# Nanobody design review: a DUF6894 family protein

The target was a DUF6894 family protein from Qipengyuania.

Target sequence: MDTSMPRYFFDLHDNFTETDDLGTELLDDPAARIAAVQFAGEVLKNEPEILEVGTLQIDARDTEGNILFTVDIRLKDRR

Starting nanobody, numbered sequentially along the chain: DVQLQASGGGSVQAGGSLRLSCVASQNRSSIEIRGWYRQVPGSQRERVALISGDRTYFAGSVEGRFTISRDNAKNSIYLQMNNLKPEDSAVYYCRAFGGGLYWGQGTQVTVSS

Computed backbone of the complex, before any changes:
């Protein structure tokens, strides 16, 4: 059994799609979930206007291209 | 620690051109430089141009005047800015992507009328 960590790919979707072609080695799926949420926070901290016209979505993919989970954030106007 | 080096800023008269470049550190293979943002003091950072694979994005205010290109051999991207206007004056930042966002130091662009 080797000691390599799983590699995860985080695609960023707003009014533009940025595909992660390089990936990041992380301990496991729980670590990947935390990383995706932290990434979404970083995106919103730098560009909060993204949510004015749409949603922010991050898809976490494995090495086989399967989407494992999605972080989906929206700003809902209640007026 | 990721180092992004943006250069090519300067002063130019309206109607002029500038070419910005951004290079990642030589040994950073897990990130990809994805585009340019700009910021005027007191305002939020504005997305100017992005490139990811075959896809590009340009802010409406710069479309048709700016182009973006990538040199994979040098791990760099360029922003060609033509027909510059005073409204384009800002600090321009490049940004990379690879499991997170990575920002470079800014380069000042000043366009005088």

Every structure and binding outcome here was computed, not measured.

## Around the target's Glu18 and Phe16

Carrying R34Y and T56V in round 1, the binder was predicted to bind far worse than the starting sequence, which remained the working design. Its Arg34 had formed a salt bridge with target Glu18 and a hydrogen bond to the backbone of target Thr19, while its Thr56 only grazed target Phe16. The variant could not be placed reliably. Tyrosine lacks the charge for that bridge, a plausible cause, though the mutations were not separated.

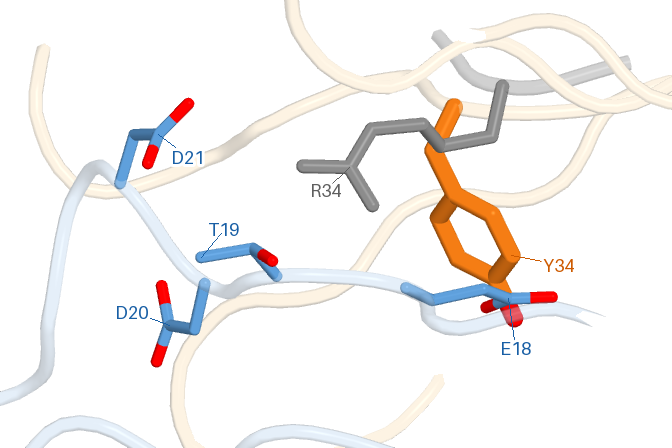
R34Y beside target Glu18, Thr19, Asp20 and Asp21, with the old side chain gray, the new one orange and target residues blue. Dashes in these pictures mark polar contacts in a single prediction; only those that persist from model to model count as bonds in the text.

Following R95T and F97L in round 2, the target was expected to be bound worse than by the working design. Binder Arg95 had supplied another salt bridge to target Glu18, and binder Phe97 had rested against target Asp20 and Phe39. No dependable pose emerged, but losing either the charge or the broad aromatic surface could have hurt.

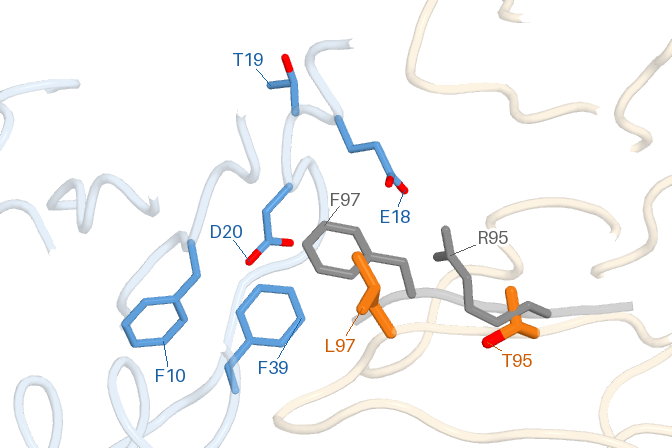
F97L and R95T near target Glu18, Asp20 and Phe39.

When it came to L50W and R55S in round 3, predicted binding got far worse. The binder's Leu50 and Arg55 had both lain against target Phe16. Tryptophan may have crowded that ring while serine left it less covered, although the variant's placement was too uncertain to tell.

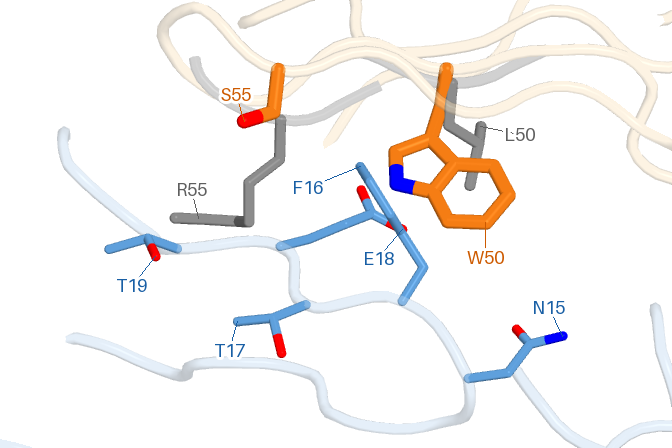
L50W and R55S, laid onto the earlier design's pose, near target Asn15, Phe16 and Thr17.

The thing to know about round 4's S29N, T56D, Y57A and R95M was that they greatly weakened the modelled interaction. Binder Ser29 and Thr56 had been peripheral, but binder Tyr57 had leaned on target Phe16, and binder Arg95 had paired with target Glu18. With no trustworthy new pose, the missing ring and salt bridge were only likely suspects.

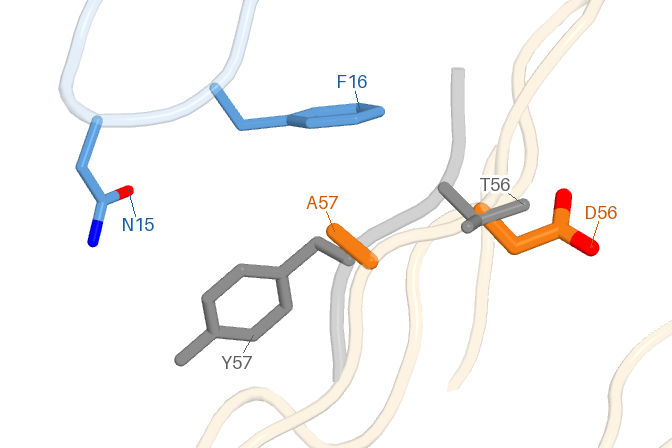
Y57A and T56D, superimposed on the earlier pose, beside target Asn15 and Phe16.

The S52I and G99N variant of round 5 was expected to show much weaker binding than the working design. Binder Ser52 had fitted against target Phe16 and Glu18 and hydrogen-bonded to the Thr19 backbone, whereas binder Gly99 made little contact. Isoleucine adds branched bulk and has no hydroxyl, which probably suited this spot poorly, but the new contacts were unresolved.

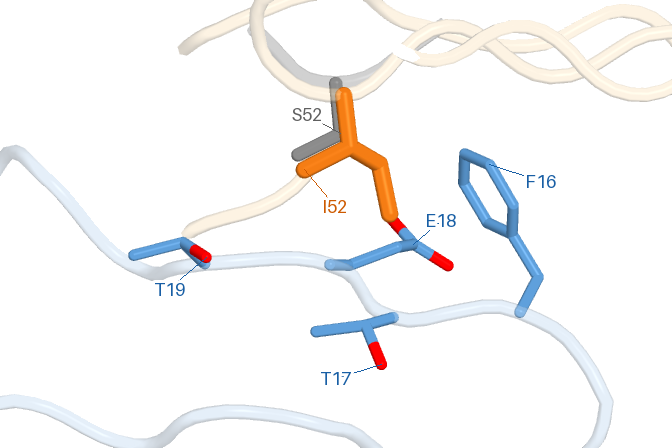
S52I, laid onto the earlier pose, along target Phe16 to Thr19.

## The target's Phe39 helix and Asp20 loop

Round 6 set I51R and L101T against the working design: far weaker, by prediction. Binder Ile51 had only brushed target Phe16, but binder Leu101 had nestled against Phe39, Glu42 and Val43 on a target helix, its backbone hydrogen-bonding to Glu42. The variant had no reliable pose. Short, polar threonine may have covered the helix poorly, or the new arginine may have disturbed CDR2.

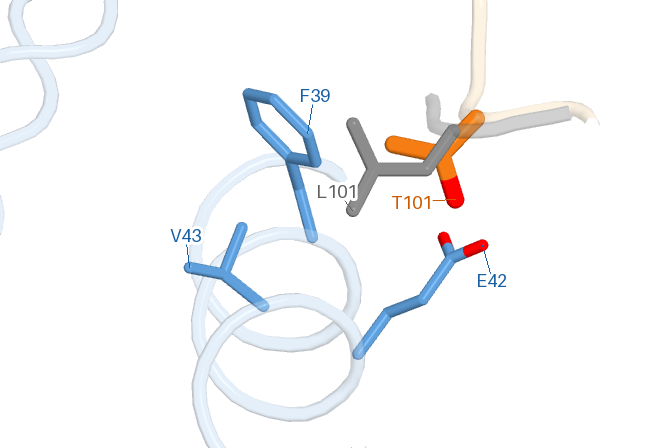
L101T, overlaid on the earlier pose, beside target Phe39, Glu42 and Val43.

Carrying S29F, S30R, F97R and G99I in round 7, the binder was predicted to bind better, and it replaced the starting sequence as the working design. Its Arg97 kept the phenylalanine's contacts with target Asp20 and Phe39, adding a salt bridge to Asp20 and a hydrogen bond to the target's Phe10 backbone. Arginine's long stem and charged tip seemed to suit this partly aromatic, partly acidic patch.

Binder Ile99 settled against target Thr24 and Ala35, where glycine had offered no side chain. Binder Arg30 reached target Leu22, though near the like charge of target Arg7, and binder Phe29 made no lasting contact. No single mutation could be credited.

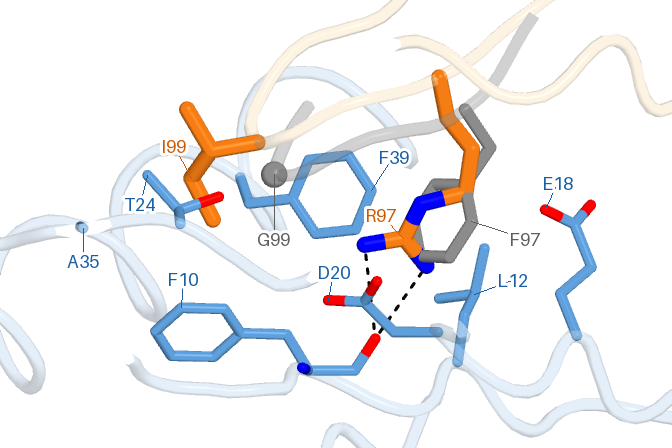
F97R and G99I among target Phe10, Asp20, Thr24, Ala35 and Phe39.

Following E32Q and L50M in round 8, the target was predicted to be bound better than by the working design, and both mutations were kept. Binder Glu32 had held a negative charge close to target Asp20 and Asp21. Glutamine retained the hydrogen bond to the Asp21 backbone and added one to Asp20, suggesting that repulsion had given way to a useful polar contact. Binder Met50 lay on target Phe16 as leucine had, and binder Ser52 gained a hydrogen bond to target Thr19. Each mutation's share remained unknown.

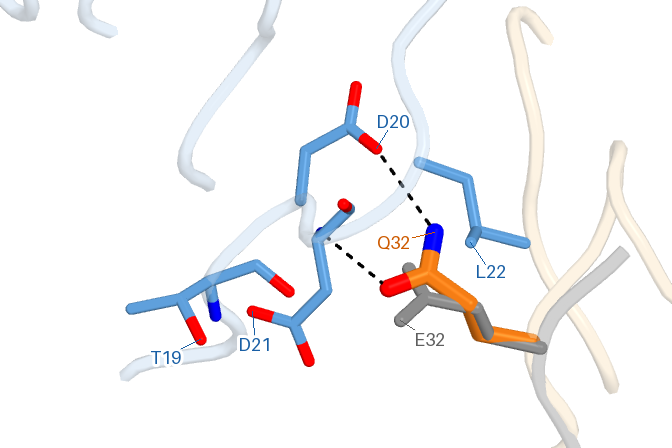
E32Q beside target Thr19, Asp20, Asp21 and Leu22.

## Along the target from Phe16 to Leu22

When it came to R34M and R55S in round 9, modelled binding got worse. Binder Met34 still touched target Glu18, but lacked the arginine's hydrogen bond to the Thr19 backbone and its salt bridge, by then with target Asp21. Binder Ser55 still touched target Phe16, but gave up hydrogen bonds to target Thr19 and the Thr17 backbone. The binder's Gln32 and Ser52 each lost a hydrogen bond too. Packing alone apparently could not replace this polar network.

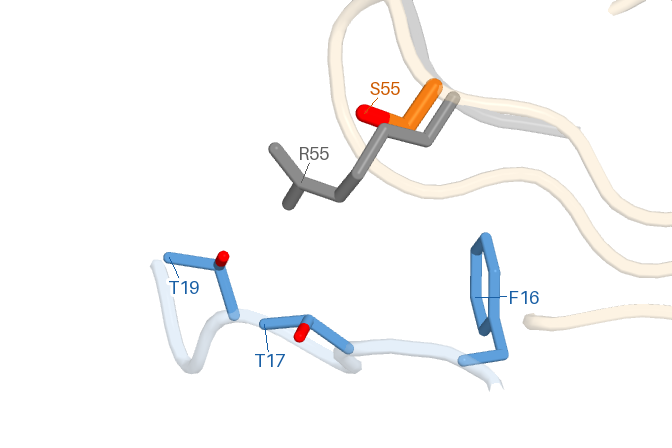
R55S beside target Phe16, Thr17 and Thr19.

The main point about R34F and R55I in round 10 was that they sharply weakened the predicted interaction. The same two binder arginines gave way to hydrophobic side chains unable to reproduce their bonds to target Thr17, Thr19 and Asp21. A rigid ring and a branched chain may also have fitted less easily than methionine and serine, though no credible pose was available to check.

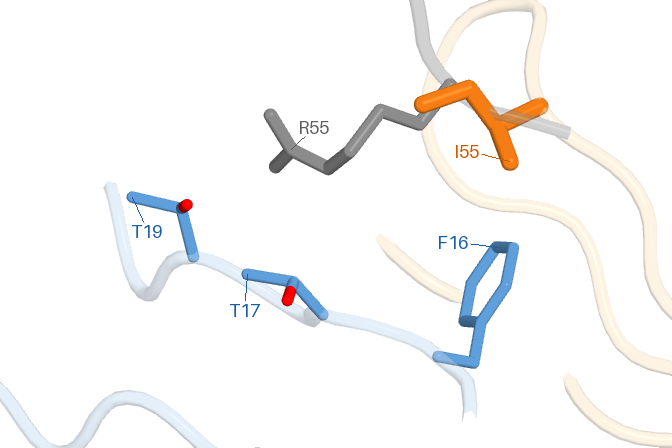
R55I near target Phe16, Thr17 and Thr19.

Round 11's R30W, I31L, Q32K and R97T variant was expected to bind far more weakly than the working design. Binder positions 30 and 31 had only skimmed target Leu22, whereas binder Gln32 and Arg97 had hydrogen-bonded to target Asp20 and the Phe10 backbone, respectively. Lysine might have seemed a match for the acidic loop, but any benefit was hidden in this combination, whose binding geometry stayed uncertain.

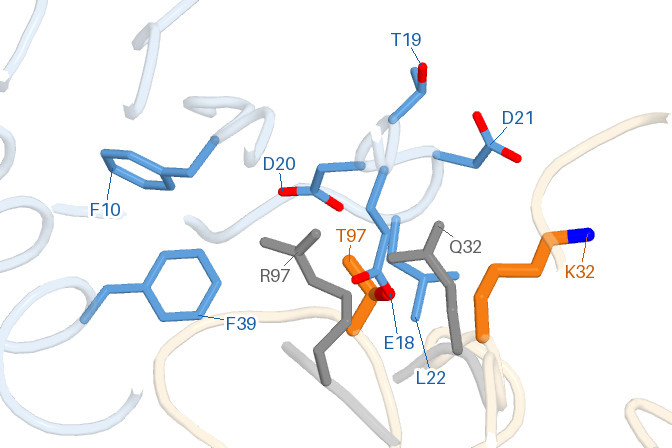
Q32K and R97T near target Phe10, Asp20, Asp21 and Phe39.

## The binder's CDR3 and its partners

Round 12 compared I31L, I99M, G100V and L101A with the working design: much weaker in the prediction. Binder Ile99 had touched target Ala35, and binder Leu101 had spanned target Phe39, Glu42, Val43 and Asn46; the other two positions were marginal. The variant could not be positioned with confidence. As in round 6, shortening Leu101 plausibly cost helix packing, though again it was not changed alone.

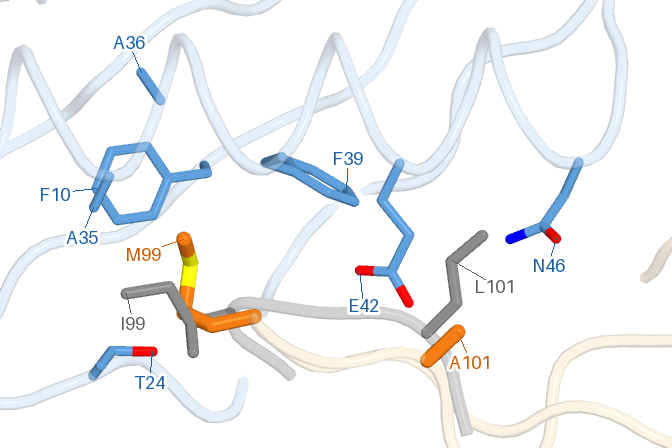
I99M and L101A near target Ala35, Phe39, Glu42 and Asn46.

Carrying R34K, Y57H, R97S and I99M in round 13, the binder was computed to bind far worse than the working design. Its Lys34 kept the bond to the target's Thr19 backbone but, despite its charge, lost the salt bridge to target Asp21. Binder Ser97 lost the arginine's hold on target Phe10, Asp20 and Phe39, and binder Gln32 traded its hydrogen bond with Asp20 for one with Asp21. Binder His57 stayed on target Phe16, and binder Met99 spread across target Phe10, Thr24 and Ala35. The losses around the aspartates seemingly outweighed that wider packing.

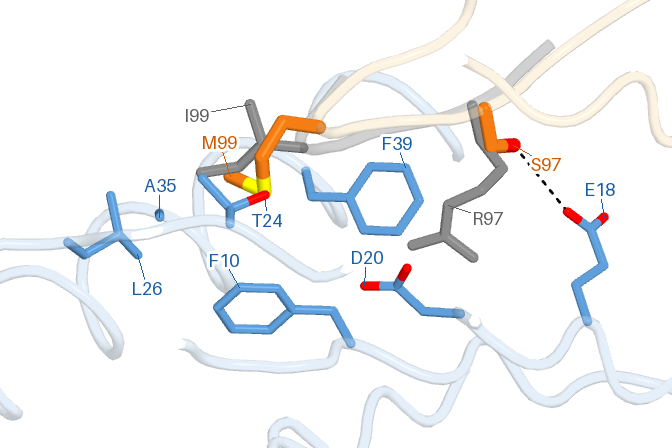
I99M and R97S among target Phe10, Asp20, Thr24, Ala35 and Phe39.

Following I31V and G100H in round 14, the target was expected to be bound better, and both mutations entered the working design. Binder Gly100 had scarcely reached the target helix, whereas histidine hydrogen-bonded to its Glu42. Binder Val31 remained at the fringe of target Leu22, like isoleucine before it. The new bond was the likelier explanation, although it was not tested separately.

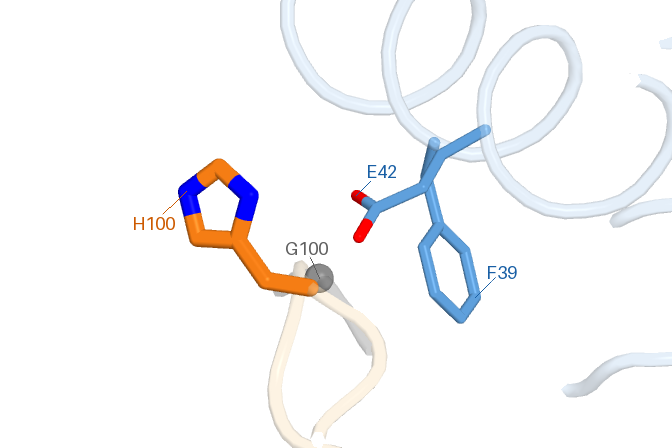
G100H beside target Phe39 and Glu42.

## The binder's CDR2 over target Phe16

As for I51F and S52I in round 15, predicted binding fell far below that of the working design. Binder Ile51 had hardly met the target, but binder Ser52 had touched target Phe16 and hydrogen-bonded to both the backbone and side chain of target Thr19. No reliable pose was found. The result echoed round 5, consistent with a need for a small polar residue here.

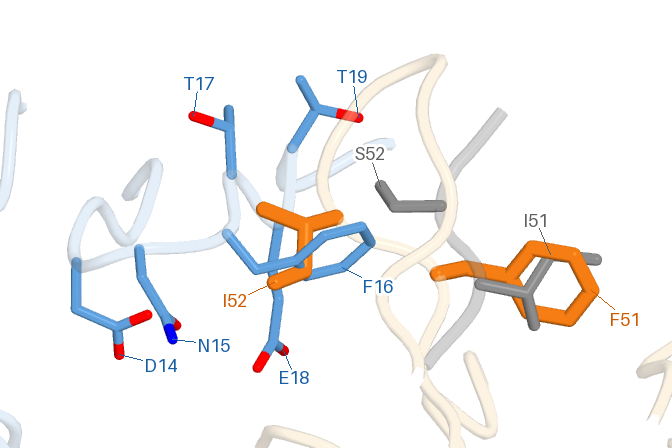
S52I and I51F, laid onto the earlier pose, near target Phe16, Glu18 and Thr19.

The thing to know about M50I, S52R, R97V and I99N in round 16 was that they severely weakened the computed interaction. The binder's Met50 and Ser52 had engaged target Phe16, its Arg97 had formed a salt bridge with target Asp20, and its Ile99 had covered target Phe10 and Thr24. With two loops altered and the new pose uncertain, the loss could not be assigned, though arginine was perhaps too large for position 52.

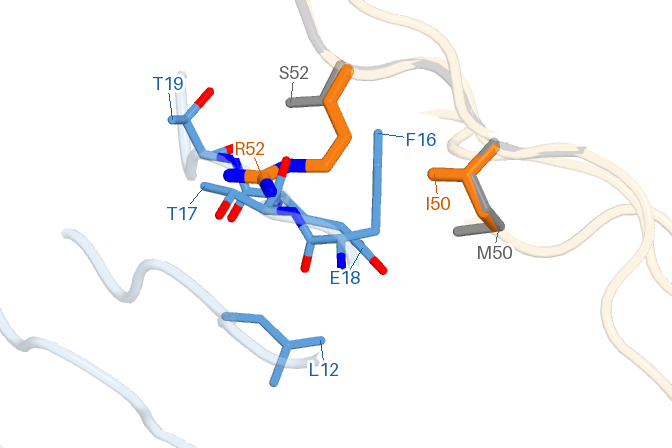
S52R and M50I, superimposed on the earlier pose, near target Leu12, Phe16 and Thr19.

## The whole interface

The best design came from round 14 and was predicted to bind far better than the start, with a confidently modelled interface. It carried S29F, S30R, I31V, E32Q, L50M, F97R, G99I and G100H.

Final sequence: DVQLQASGGGSVQAGGSLRLSCVASQNRFRVQIRGWYRQVPGSQRERVAMISGDRTYFAGSVEGRFTISRDNAKNSIYLQMNNLKPEDSAVYYCRARGIHLYWGQGTQVTVSS

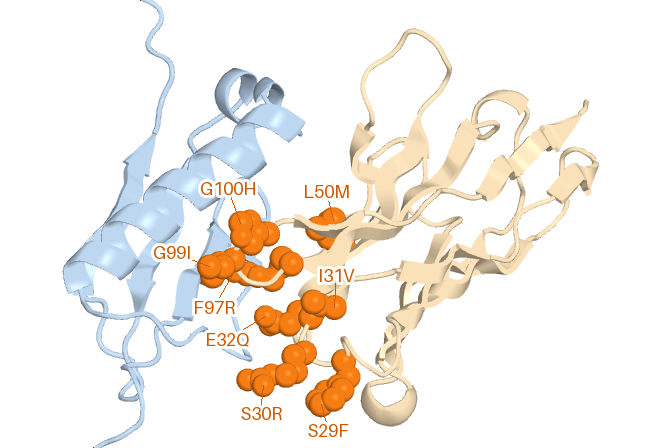
The final complex, with the target pale blue, the binder pale orange and side chains that differ from the start as orange spheres.

Because mutations always came in groups, the preferences at single positions were inferred. The predictions favored binder arginines at 34, 95 and 97 facing target Asp21, Glu18 and Asp20, with neutral, polar glutamine at binder position 32. Around target Phe16, they favored packing from binder Met50, Arg55 and Tyr57, plus a small hydroxyl-bearing Ser52 to reach target Thr19. In CDR3, they favored hydrophobic Ile99 against target Phe10 and Thr24, His100 bonding to target Glu42, and Leu101 along the helix.

The binder's framework also contributed but was never varied: Tyr37 and Arg47 engaged target Glu47, Arg47 also paired with target Asp14, and binder Arg45 and Trp103 bonded to target Asn46. On the binder, the predictions argued against an acid at 32, bulk at 52, a shorter side chain at 101, and replacing the arginines at 34, 55, 95 or 97.